Biochemist: One residue stands out on this target, a DUF5348 domain-containing protein from Paenibacillaceae: a lysine on a strand whose surroundings are mostly greasy. The binder is a nanobody of 120 residues. Here are the two chains we start from.
Target sequence: MKSPKTTKATFILKYDNGIDRWGYPLDNEDWSKDYFHCGDVFLLKIGEQMLKCHIEMDNDWYIISGNQRFRLHPREHYEIIIL
Starting nanobody sequence: QVQLQESGGGLVQAGGSLRLSCAASGSTSSILIMGWYRQAPGKEREFVAGINVYGNTSYADSVKGRFTISRDNDTVYLQMNSLKPEDTAVYYCAAYAEREVYPFIVYMYWGQGTQVTVSS

Predicted structure:
């Protein structure tokens, strides 16, 4: 979707327990190339609204939106839009 | 608030080209992504192309290689080449923009749409 290799507007953010990082699958199997780094920005979809946020790591993975910080839960899947 | 105004739609023969424009006004500095969606009669509105503030673009498979999105300031363009009857739809400009009062909440704004009709 953000990448030239994909046609989707949204992606599913997932935790990869084997390498302790968050990413989103592309159409083919090698989604590790698109894993997030600290400071990466995306939109998090919450119902009909989107929240601009960036991802960080400090003992746990979390997102920051404005002054608020939300822990990412490893079992949860999140719908995101890549900027 | 962001307002979007499309133009450039019309009737064209298969194989032809059209260029759509979308002019954004209002709080345009808050726009993160602009793009195009389309809706044929009886179908759901579907993504066509998008461009973000960094210039990165994305396309639906059905238009890849035929359509090109571009941006010049607060105006985005959709160059549509090699048009097919299946491309017949109302094309809507859309923008994801932060609200001025709540800058971390992003809303999607829509234009009124422009008709594209591709005849055989």
């Amino acid at each position: 979707m953000k990448s030239p290799k994909t046609t989707k507007a949204t992606f599913i953010l997932k935790y990869d327990n084997g390498i302790d990082r968050w990413g989103y699958p592309l159409d083919n199997e090698d989604w590790s190339k698109d894993y997030f780094h600290c400071g990466d920005v995306f939109l998090l979809k919450i119902g009909e609204q989107m929240l601009k946020c960036h991802i960080e790591m400090d003992n746990d993975w979390y997102i920051i939106s404005g002054n608020q910080r939300f822990r990412l839960h490893p079992r949860e899947h999140y719908e995101i839009i890549i900027l | 608030q962001v307002q979007l105004q499309e133009s450039g739609g019309g009737l064209v023969q298969a194989g032809g080209s059209l260029r759509l424009s979308c002019a954004a006004s209002g709080s345009t500095s808050s726009i993160l992504i602009m793009g195009w969606y389309r809706q044929a009669p009886g179908k759901e509105r579907e993504f066509v192309a998008g461009i973000n503030v960094y210039g990165n673009t994305s396309y639906a498979d059905s238009v890849k290689g035929r359509f090109t999105i571009s941006r010049d300031n607060d105006t985005v363009y959709l160059q549509m080449n090699s048009l097919k009857p299946e491309d017949t739809a109302v094309y809507y400009c859309a923008a994801y923009a932060e609200r001025e009062v709540y800058p971390f909440i992003v809303y999607m704004y829509w234009g009124q749409g422009t008709q594209v009709t591709v005849s055989s």

Structural biologist: That lysine is K52 of the target, and the nanobody's E98, in CDR3, forms a salt bridge with it. Around it lie target residues L43, M50, I81 and L83, which meet L32 and I33 of CDR1, N52 of CDR2, and Y96 and V106 of CDR3. CDR3 also runs backbone hydrogen bonds to the target: F104 to K52, and V106 to M50. At the edge, framework residues F47 and D61 reach the target's A9 and T7. Residues are numbered straight along each chain, not by an antibody scheme. One caution: every structure and every binding effect here is computed by a structure prediction model, and none has been measured.

Biochemist: Start with V106 in CDR3. Its side chain sits against the target's L43 and M50, and its backbone bonds to M50. Real talk, is V106F bad news for binding?

Structural biologist: Yes, predicted binding suffers, so V106 stays. The model can't place F106 with confidence, so no new contacts can be read off. A likely reason is size: a phenyl ring is much bulkier than valine, and this spot lies right against the target strand.

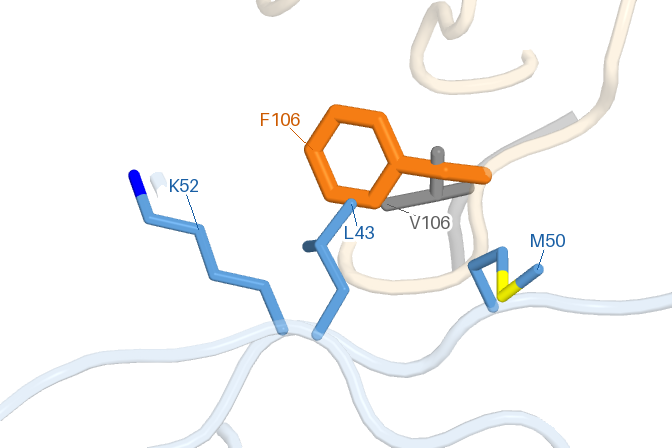
Close-up of V106F, with the old side chain in gray, the new one in orange and target residues L43, M50 and K52 in blue. In every panel, a dashed line is a polar contact in that particular model; the text counts only contacts that most of the models share.

Biochemist: Next door is Y107, which only grazes the target's Q49 and M50. Would Y107K help or hurt the interaction with the target?

Structural biologist: Neither, really; predicted binding is about level, and the starting design remains the current lead. K107 has just a light touch on M50, and the whole pose shifts somewhat. Since the tyrosine had so little contact, there was probably little to lose.

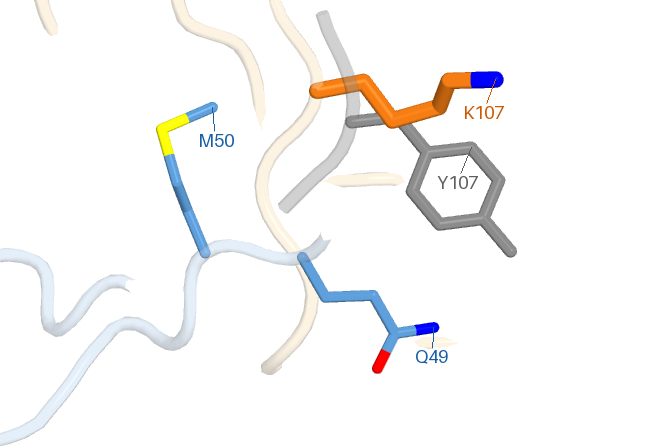
Close-up of Y107K, with target residues Q49 and M50.

Biochemist: I105 also lies in CDR3, with slight contact to the target's Q49 and M50. Can I order I105L without worrying about losing binding?

Structural biologist: Yes, binding is expected to hold steady, though the lead does not change. L105 has no reliably modelled position, so its contacts are unknown. Leucine and isoleucine are equal in size and equally greasy, which fits a flat result at a lightly used position.

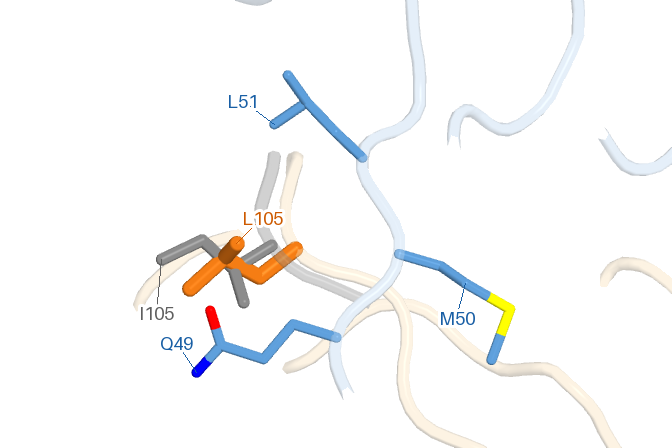
Close-up of I105L, with target residues Q49, M50 and L51.

Biochemist: Then F104, whose ring rests on the target's S65 and G66 while its backbone bonds to K52. Real talk, is F104Y bad news for binding?

Structural biologist: No, it's neutral news in the predictions, and F104 stays in the lead. Y104 keeps the backbone bond to K52 and still lies on G66, but no longer on S65. Tyrosine is phenylalanine plus a hydroxyl, and the added polarity seems to bring no gain here.

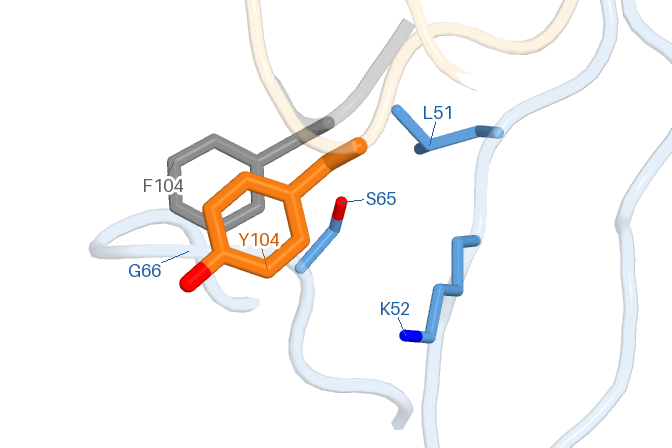
Close-up of F104Y, with target residues L51, K52, S65 and G66.

Biochemist: Y96 is the CDR3 aromatic that lies over the target's M50 and I81. Would Y96L help or hurt the interaction with the target?

Structural biologist: Hurt, by the model's reckoning, so the tyrosine remains. L96 gets no dependable placement. Leucine is greasy too, so greasiness alone is apparently not enough; the broad aromatic ring probably covers M50 and I81 better.

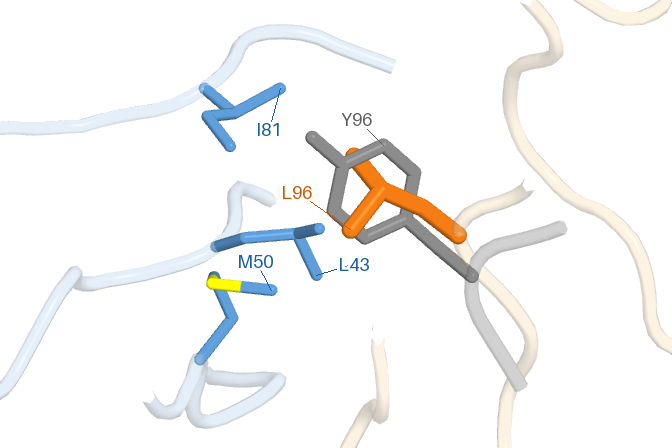
Close-up of Y96L, with target residues L43, M50 and I81.

Biochemist: Over in CDR2, the side chain of N52 hydrogen-bonds to the backbone of the target's L83 and also rests against that residue. Can I order N52G without worrying about losing binding?

Structural biologist: Yes, binding should improve, according to the prediction, and N52G becomes the current lead. G52 itself has only a faint contact with L83. The gains are around it: I33 now reaches I81, the backbone of Y54 bonds to L83, and N56 leans on I82. Perhaps removing the side chain lets CDR2 sit closer to this edge of the target.

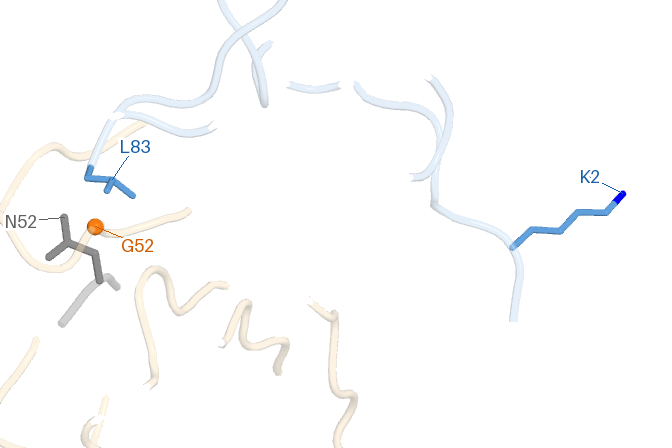
Close-up of N52G, with target residues K2 and L83.

Biochemist: Back to Y96, still lying on the target's M50 and I81 in this new lead. Real talk, is Y96K bad news for binding?

Structural biologist: Yes, predicted binding suffers badly, a large drop. The lead keeps Y96. K96 has no trustworthy position, but the chemistry offers a fair guess: a charged lysine would trade an aromatic ring for a positive charge beside greasy M50 and I81.

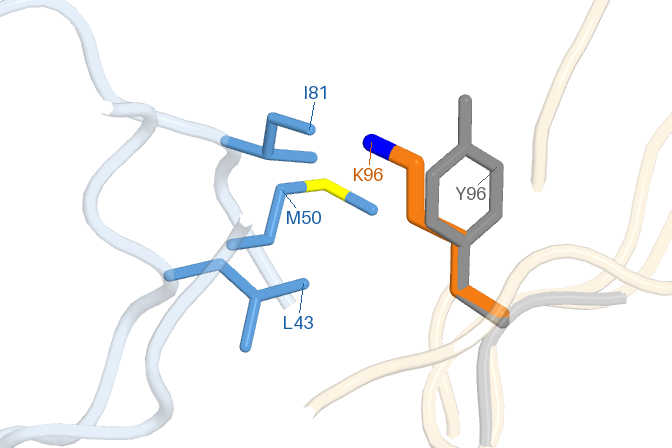
Close-up of Y96K, with the variant laid onto the earlier design's pose and target residues L43, M50 and I81 drawn.

Biochemist: M108, late in CDR3, has no steady contact with the target. Would M108L help or hurt the interaction with the target?

Structural biologist: Neither, really; the computed result is level and M108 stays. L108 makes no steady contact either. Elsewhere, the side chain of N56 picks up a hydrogen bond to the backbone of the target's I82, without a visible payoff. One greasy residue replacing another away from the target would be expected to matter little.

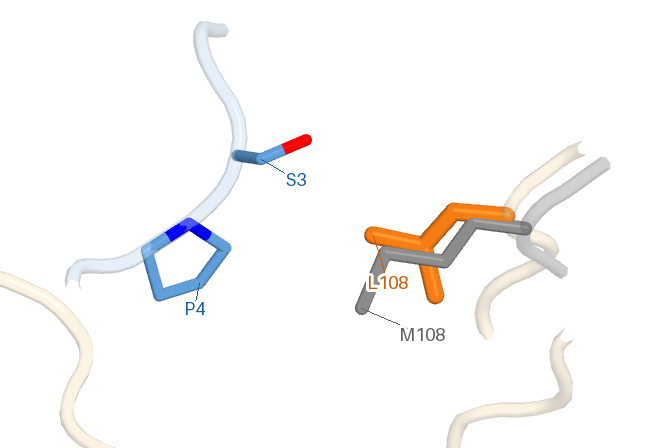
Close-up of M108L, with target residues S3 and P4.

Biochemist: That N56, in CDR2, sits against the target's I82 in the current lead. Can I order N56Q without worrying about losing binding?

Structural biologist: No, binding likely drops in the model's view, so N56 is kept. Q56 can't be placed with confidence. Glutamine carries the same amide on a longer, more flexible chain, so the extra length may be what this spot tolerates poorly.

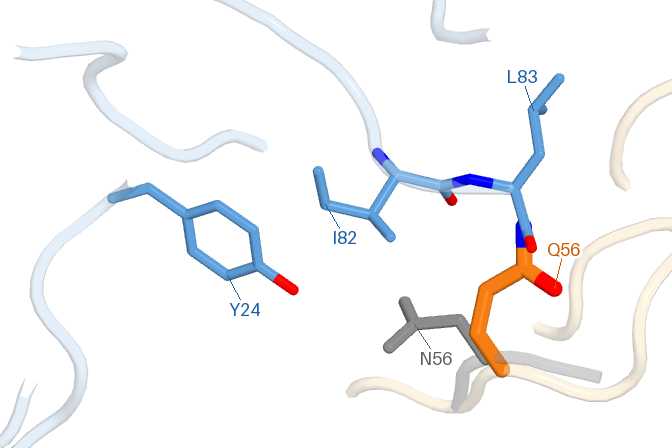
Close-up of N56Q, with the variant laid onto the earlier design's pose and target residues Y24, I82 and L83 drawn.

Biochemist: In CDR1, L32 currently lies along the target's K52. Real talk, is L32I bad news for binding?

Structural biologist: Yes, binding is predicted to suffer, and the leucine stays. The model finds no firm position for I32. The two side chains match in size and greasiness, so the difference is presumably shape: isoleucine branches closer to the backbone.

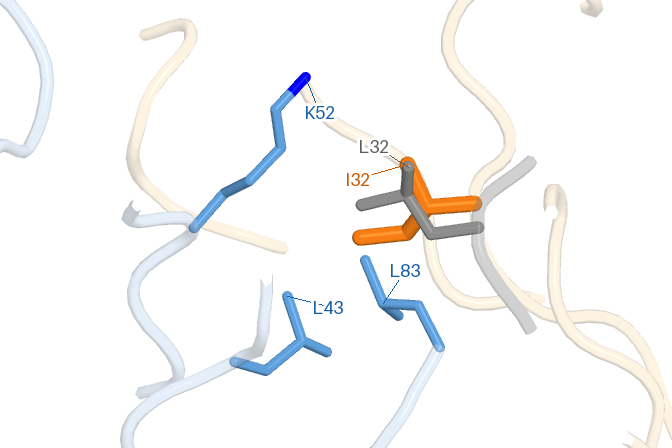
Close-up of L32I, with target residues L43, K52 and L83.

Biochemist: F104 again. In the current lead its ring covers the target's G66, and its backbone bonds to K52. Would F104G help or hurt the interaction with the target?

Structural biologist: Help, the predictions say, and the current lead is now N52G/F104G. G104 gives up the ring's contact but keeps the backbone bond to K52. I33 gains L43, F47 gains T7 and V53 gains L83, while V106 lets go of L43. The ring was probably contributing little, and losing its bulk may let other residues settle in.

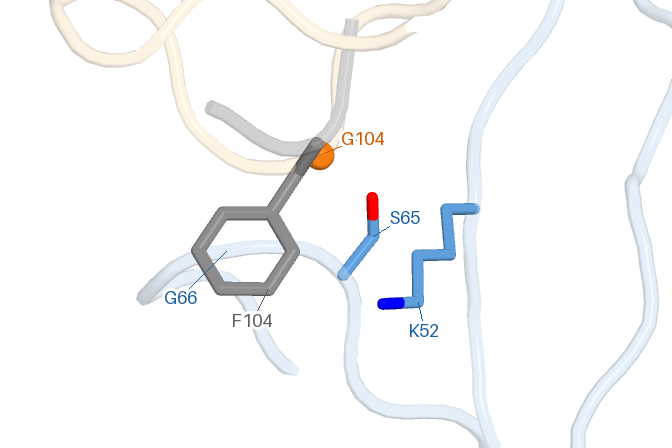
Close-up of F104G, with target residues K52, S65 and G66.

Biochemist: Y59, at the end of CDR2, has a marginal contact with the target's K8. Can I order Y59W without worrying about losing binding?

Structural biologist: Yes, binding should hold steady as modelled, with the lead unchanged. The pose shifts: the backbone of W59 bonds to T7, and the side chain of N56 bonds to the backbone of I82, but F47 loses its contacts with T7 and K8. Those gains and losses may roughly cancel.

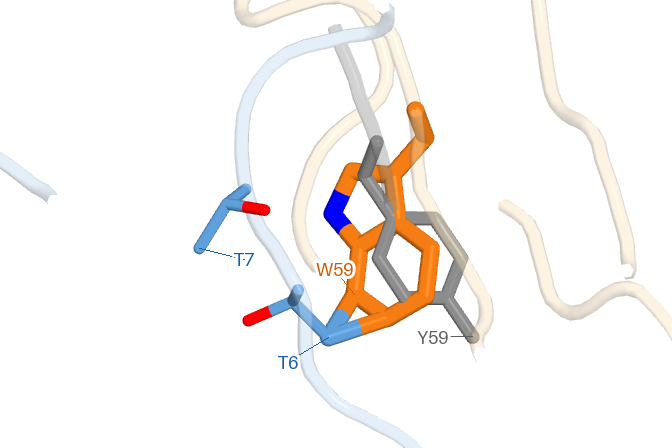
Close-up of Y59W, with target residues T6 and T7.

Biochemist: P103 comes just before the new glycine in CDR3 and skims the target's G66. Real talk, is P103H bad news for binding?

Structural biologist: Yes, predicted binding suffers, and the proline stays. H103 skims G66 just as lightly, and the nanobody's Y37 even gains contact with the target's T6. So the contacts don't explain the loss. Proline's stiffness may matter to the loop, but that is only a guess.

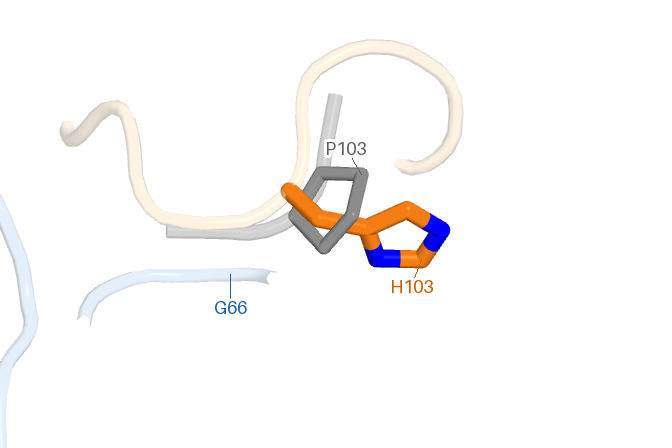
Close-up of P103H, with target residue G66.

Biochemist: I33 of CDR1 now touches three greasy target residues: L43, I81 and L83. Would I33M help or hurt the interaction with the target?

Structural biologist: Neither, really; predicted binding comes out level and I33 remains. M33 holds on to I81 only. Y96 gains I81, while F47 loses K8. Methionine is still greasy, which may be why the position copes.

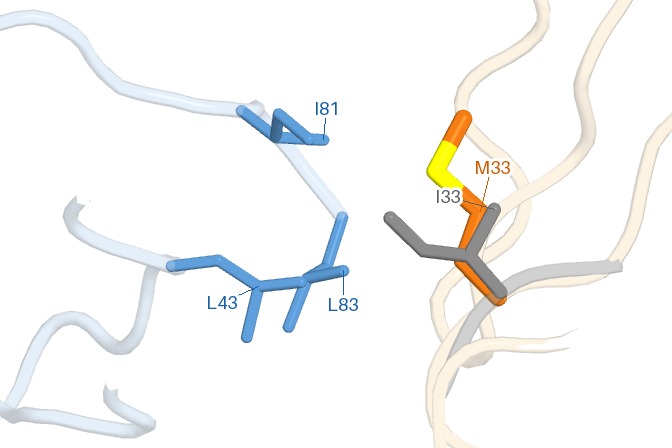
Close-up of I33M, with target residues L43, I81 and L83.

Biochemist: Y59 once more, with its marginal contact to the target's K8. Can I order Y59T without worrying about losing binding?

Structural biologist: Yes, binding is expected to hold steady, and the lead keeps its tyrosine. T59 has no lasting contact with the target. Large or small, the side chain here seems to count for little.

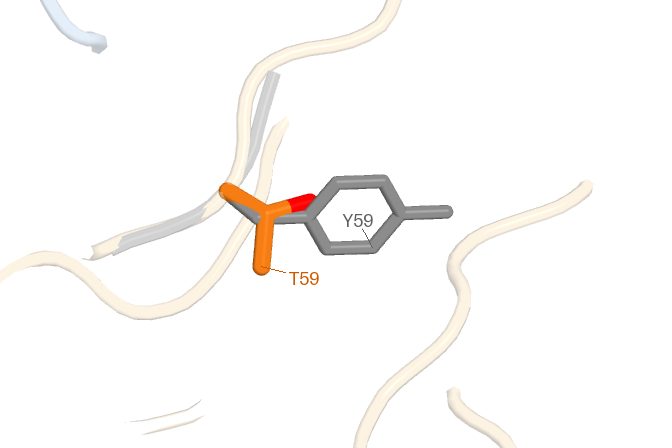
Close-up of Y59T, where no target residue is close enough to be drawn.

Biochemist: And I33 with an aromatic, starting from the same contacts to L43, I81 and L83. Real talk, is I33Y bad news for binding?

Structural biologist: No, good news: predicted binding rises, and the lead becomes I33Y/N52G/F104G. Y33 keeps I81 and L83 and leaves L43, which L32 and Y96 now cover. Y96 also gains I81, although E98 loses its packing against K52. A plausible reason is that the larger aromatic ring suits this greasy surface and its neighbors fill in around it.

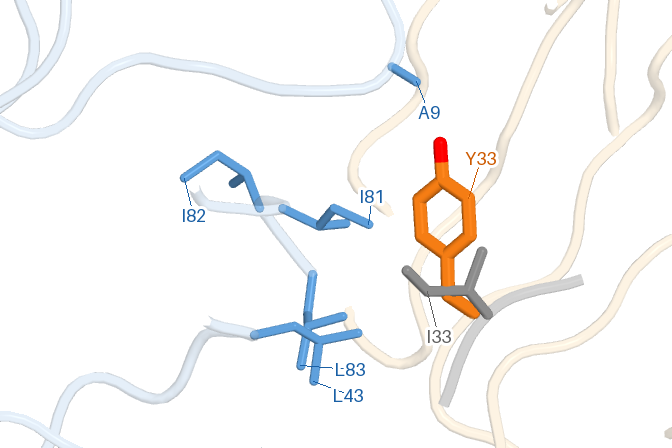
Close-up of I33Y, with target residues A9, L43, I81, I82 and L83.

Biochemist: V53 in CDR2 rests on the target's L83. Would V53I help or hurt the interaction with the target?

Structural biologist: Neither, really, on the model's evidence, so V53 is retained. I53 makes a weaker contact with L83 than valine did. The substitution adds one carbon to a side chain that was already greasy, a small change with no clear effect.

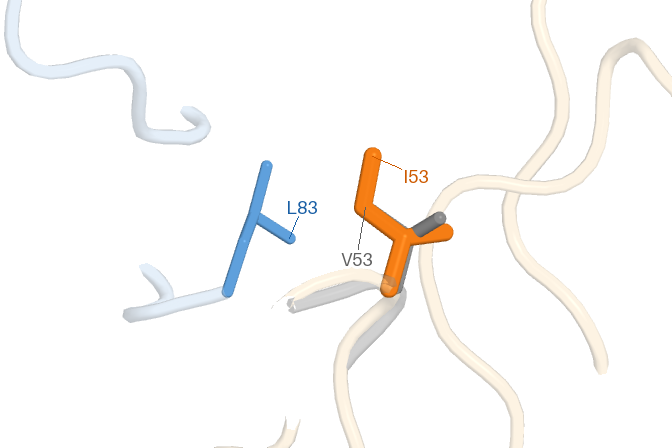
Close-up of V53I, with target residue L83.

Biochemist: S58, also in CDR2, only brushes the target's F11. Can I order S58T without worrying about losing binding?

Structural biologist: Yes, binding should improve, as computed, and S58T joins the lead. T58 now rests firmly against F11. Threonine keeps serine's hydroxyl and adds a methyl group, which probably gives the aromatic ring something greasy to meet.

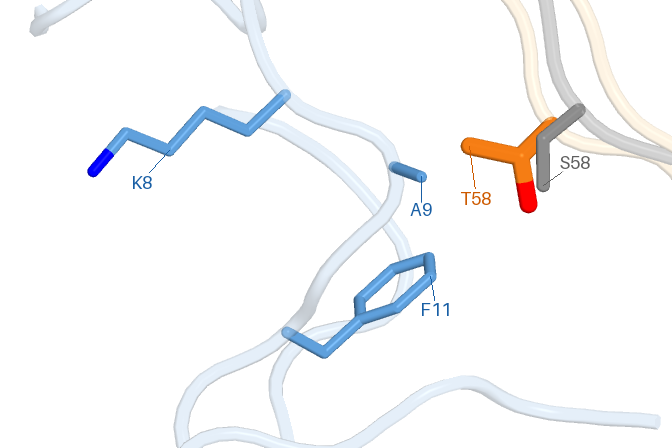
Close-up of S58T, with target residues K8, A9 and F11.

Biochemist: So which design comes out best overall?

Structural biologist: The one carrying I33Y/N52G/S58T/F104G. Its predicted binding is far better than the starting design's, and the interface is modelled with confidence.
Final nanobody sequence: QVQLQESGGGLVQAGGSLRLSCAASGSTSSILYMGWYRQAPGKEREFVAGIGVYGNTTYADSVKGRFTISRDNDTVYLQMNSLKPEDTAVYYCAAYAEREVYPGIVYMYWGQGTQVTVSS

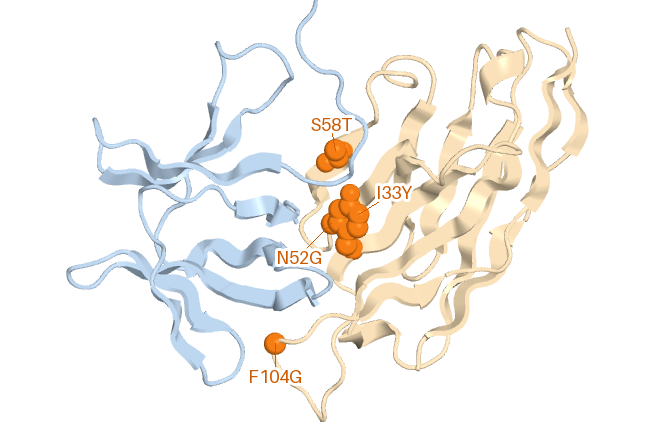
The whole final complex, with the target in pale blue, the binder in pale orange and the side chains that differ from the start as orange spheres.

Biochemist: What does this target want from a binder, then?

Structural biologist: The predictions favor a greasy, partly aromatic center over the target's L43, M50, I81 and L83. Position 96 calls for tyrosine: leucine costs binding and lysine costs far more. At 33, tyrosine does best, while methionine merely matches isoleucine. Position 32 prefers leucine to isoleucine, and 106 prefers valine to bulky phenylalanine.

Biochemist: And away from the center?

Structural biologist: Small residues do well at two places. Glycine is favored at 52, beside L83, and at 104, where the backbone bond to K52 survives without a side chain. Threonine at 58 meets F11, and asparagine at 56 is preferred to glutamine. Proline at 103 is worth keeping, though the contacts don't say why. E98 faces K52 with the opposite charge, so keeping it is sensible, but no substitution tested it. Positions 53, 59, 105, 107 and 108 tolerated the few changes tried. Above all, the predictions advise against a positive charge at 96, extra bulk at 106, and giving up the backbone bonds to K52, M50 and L83 lightly; that last point is an inference from the final model, not something a step isolated.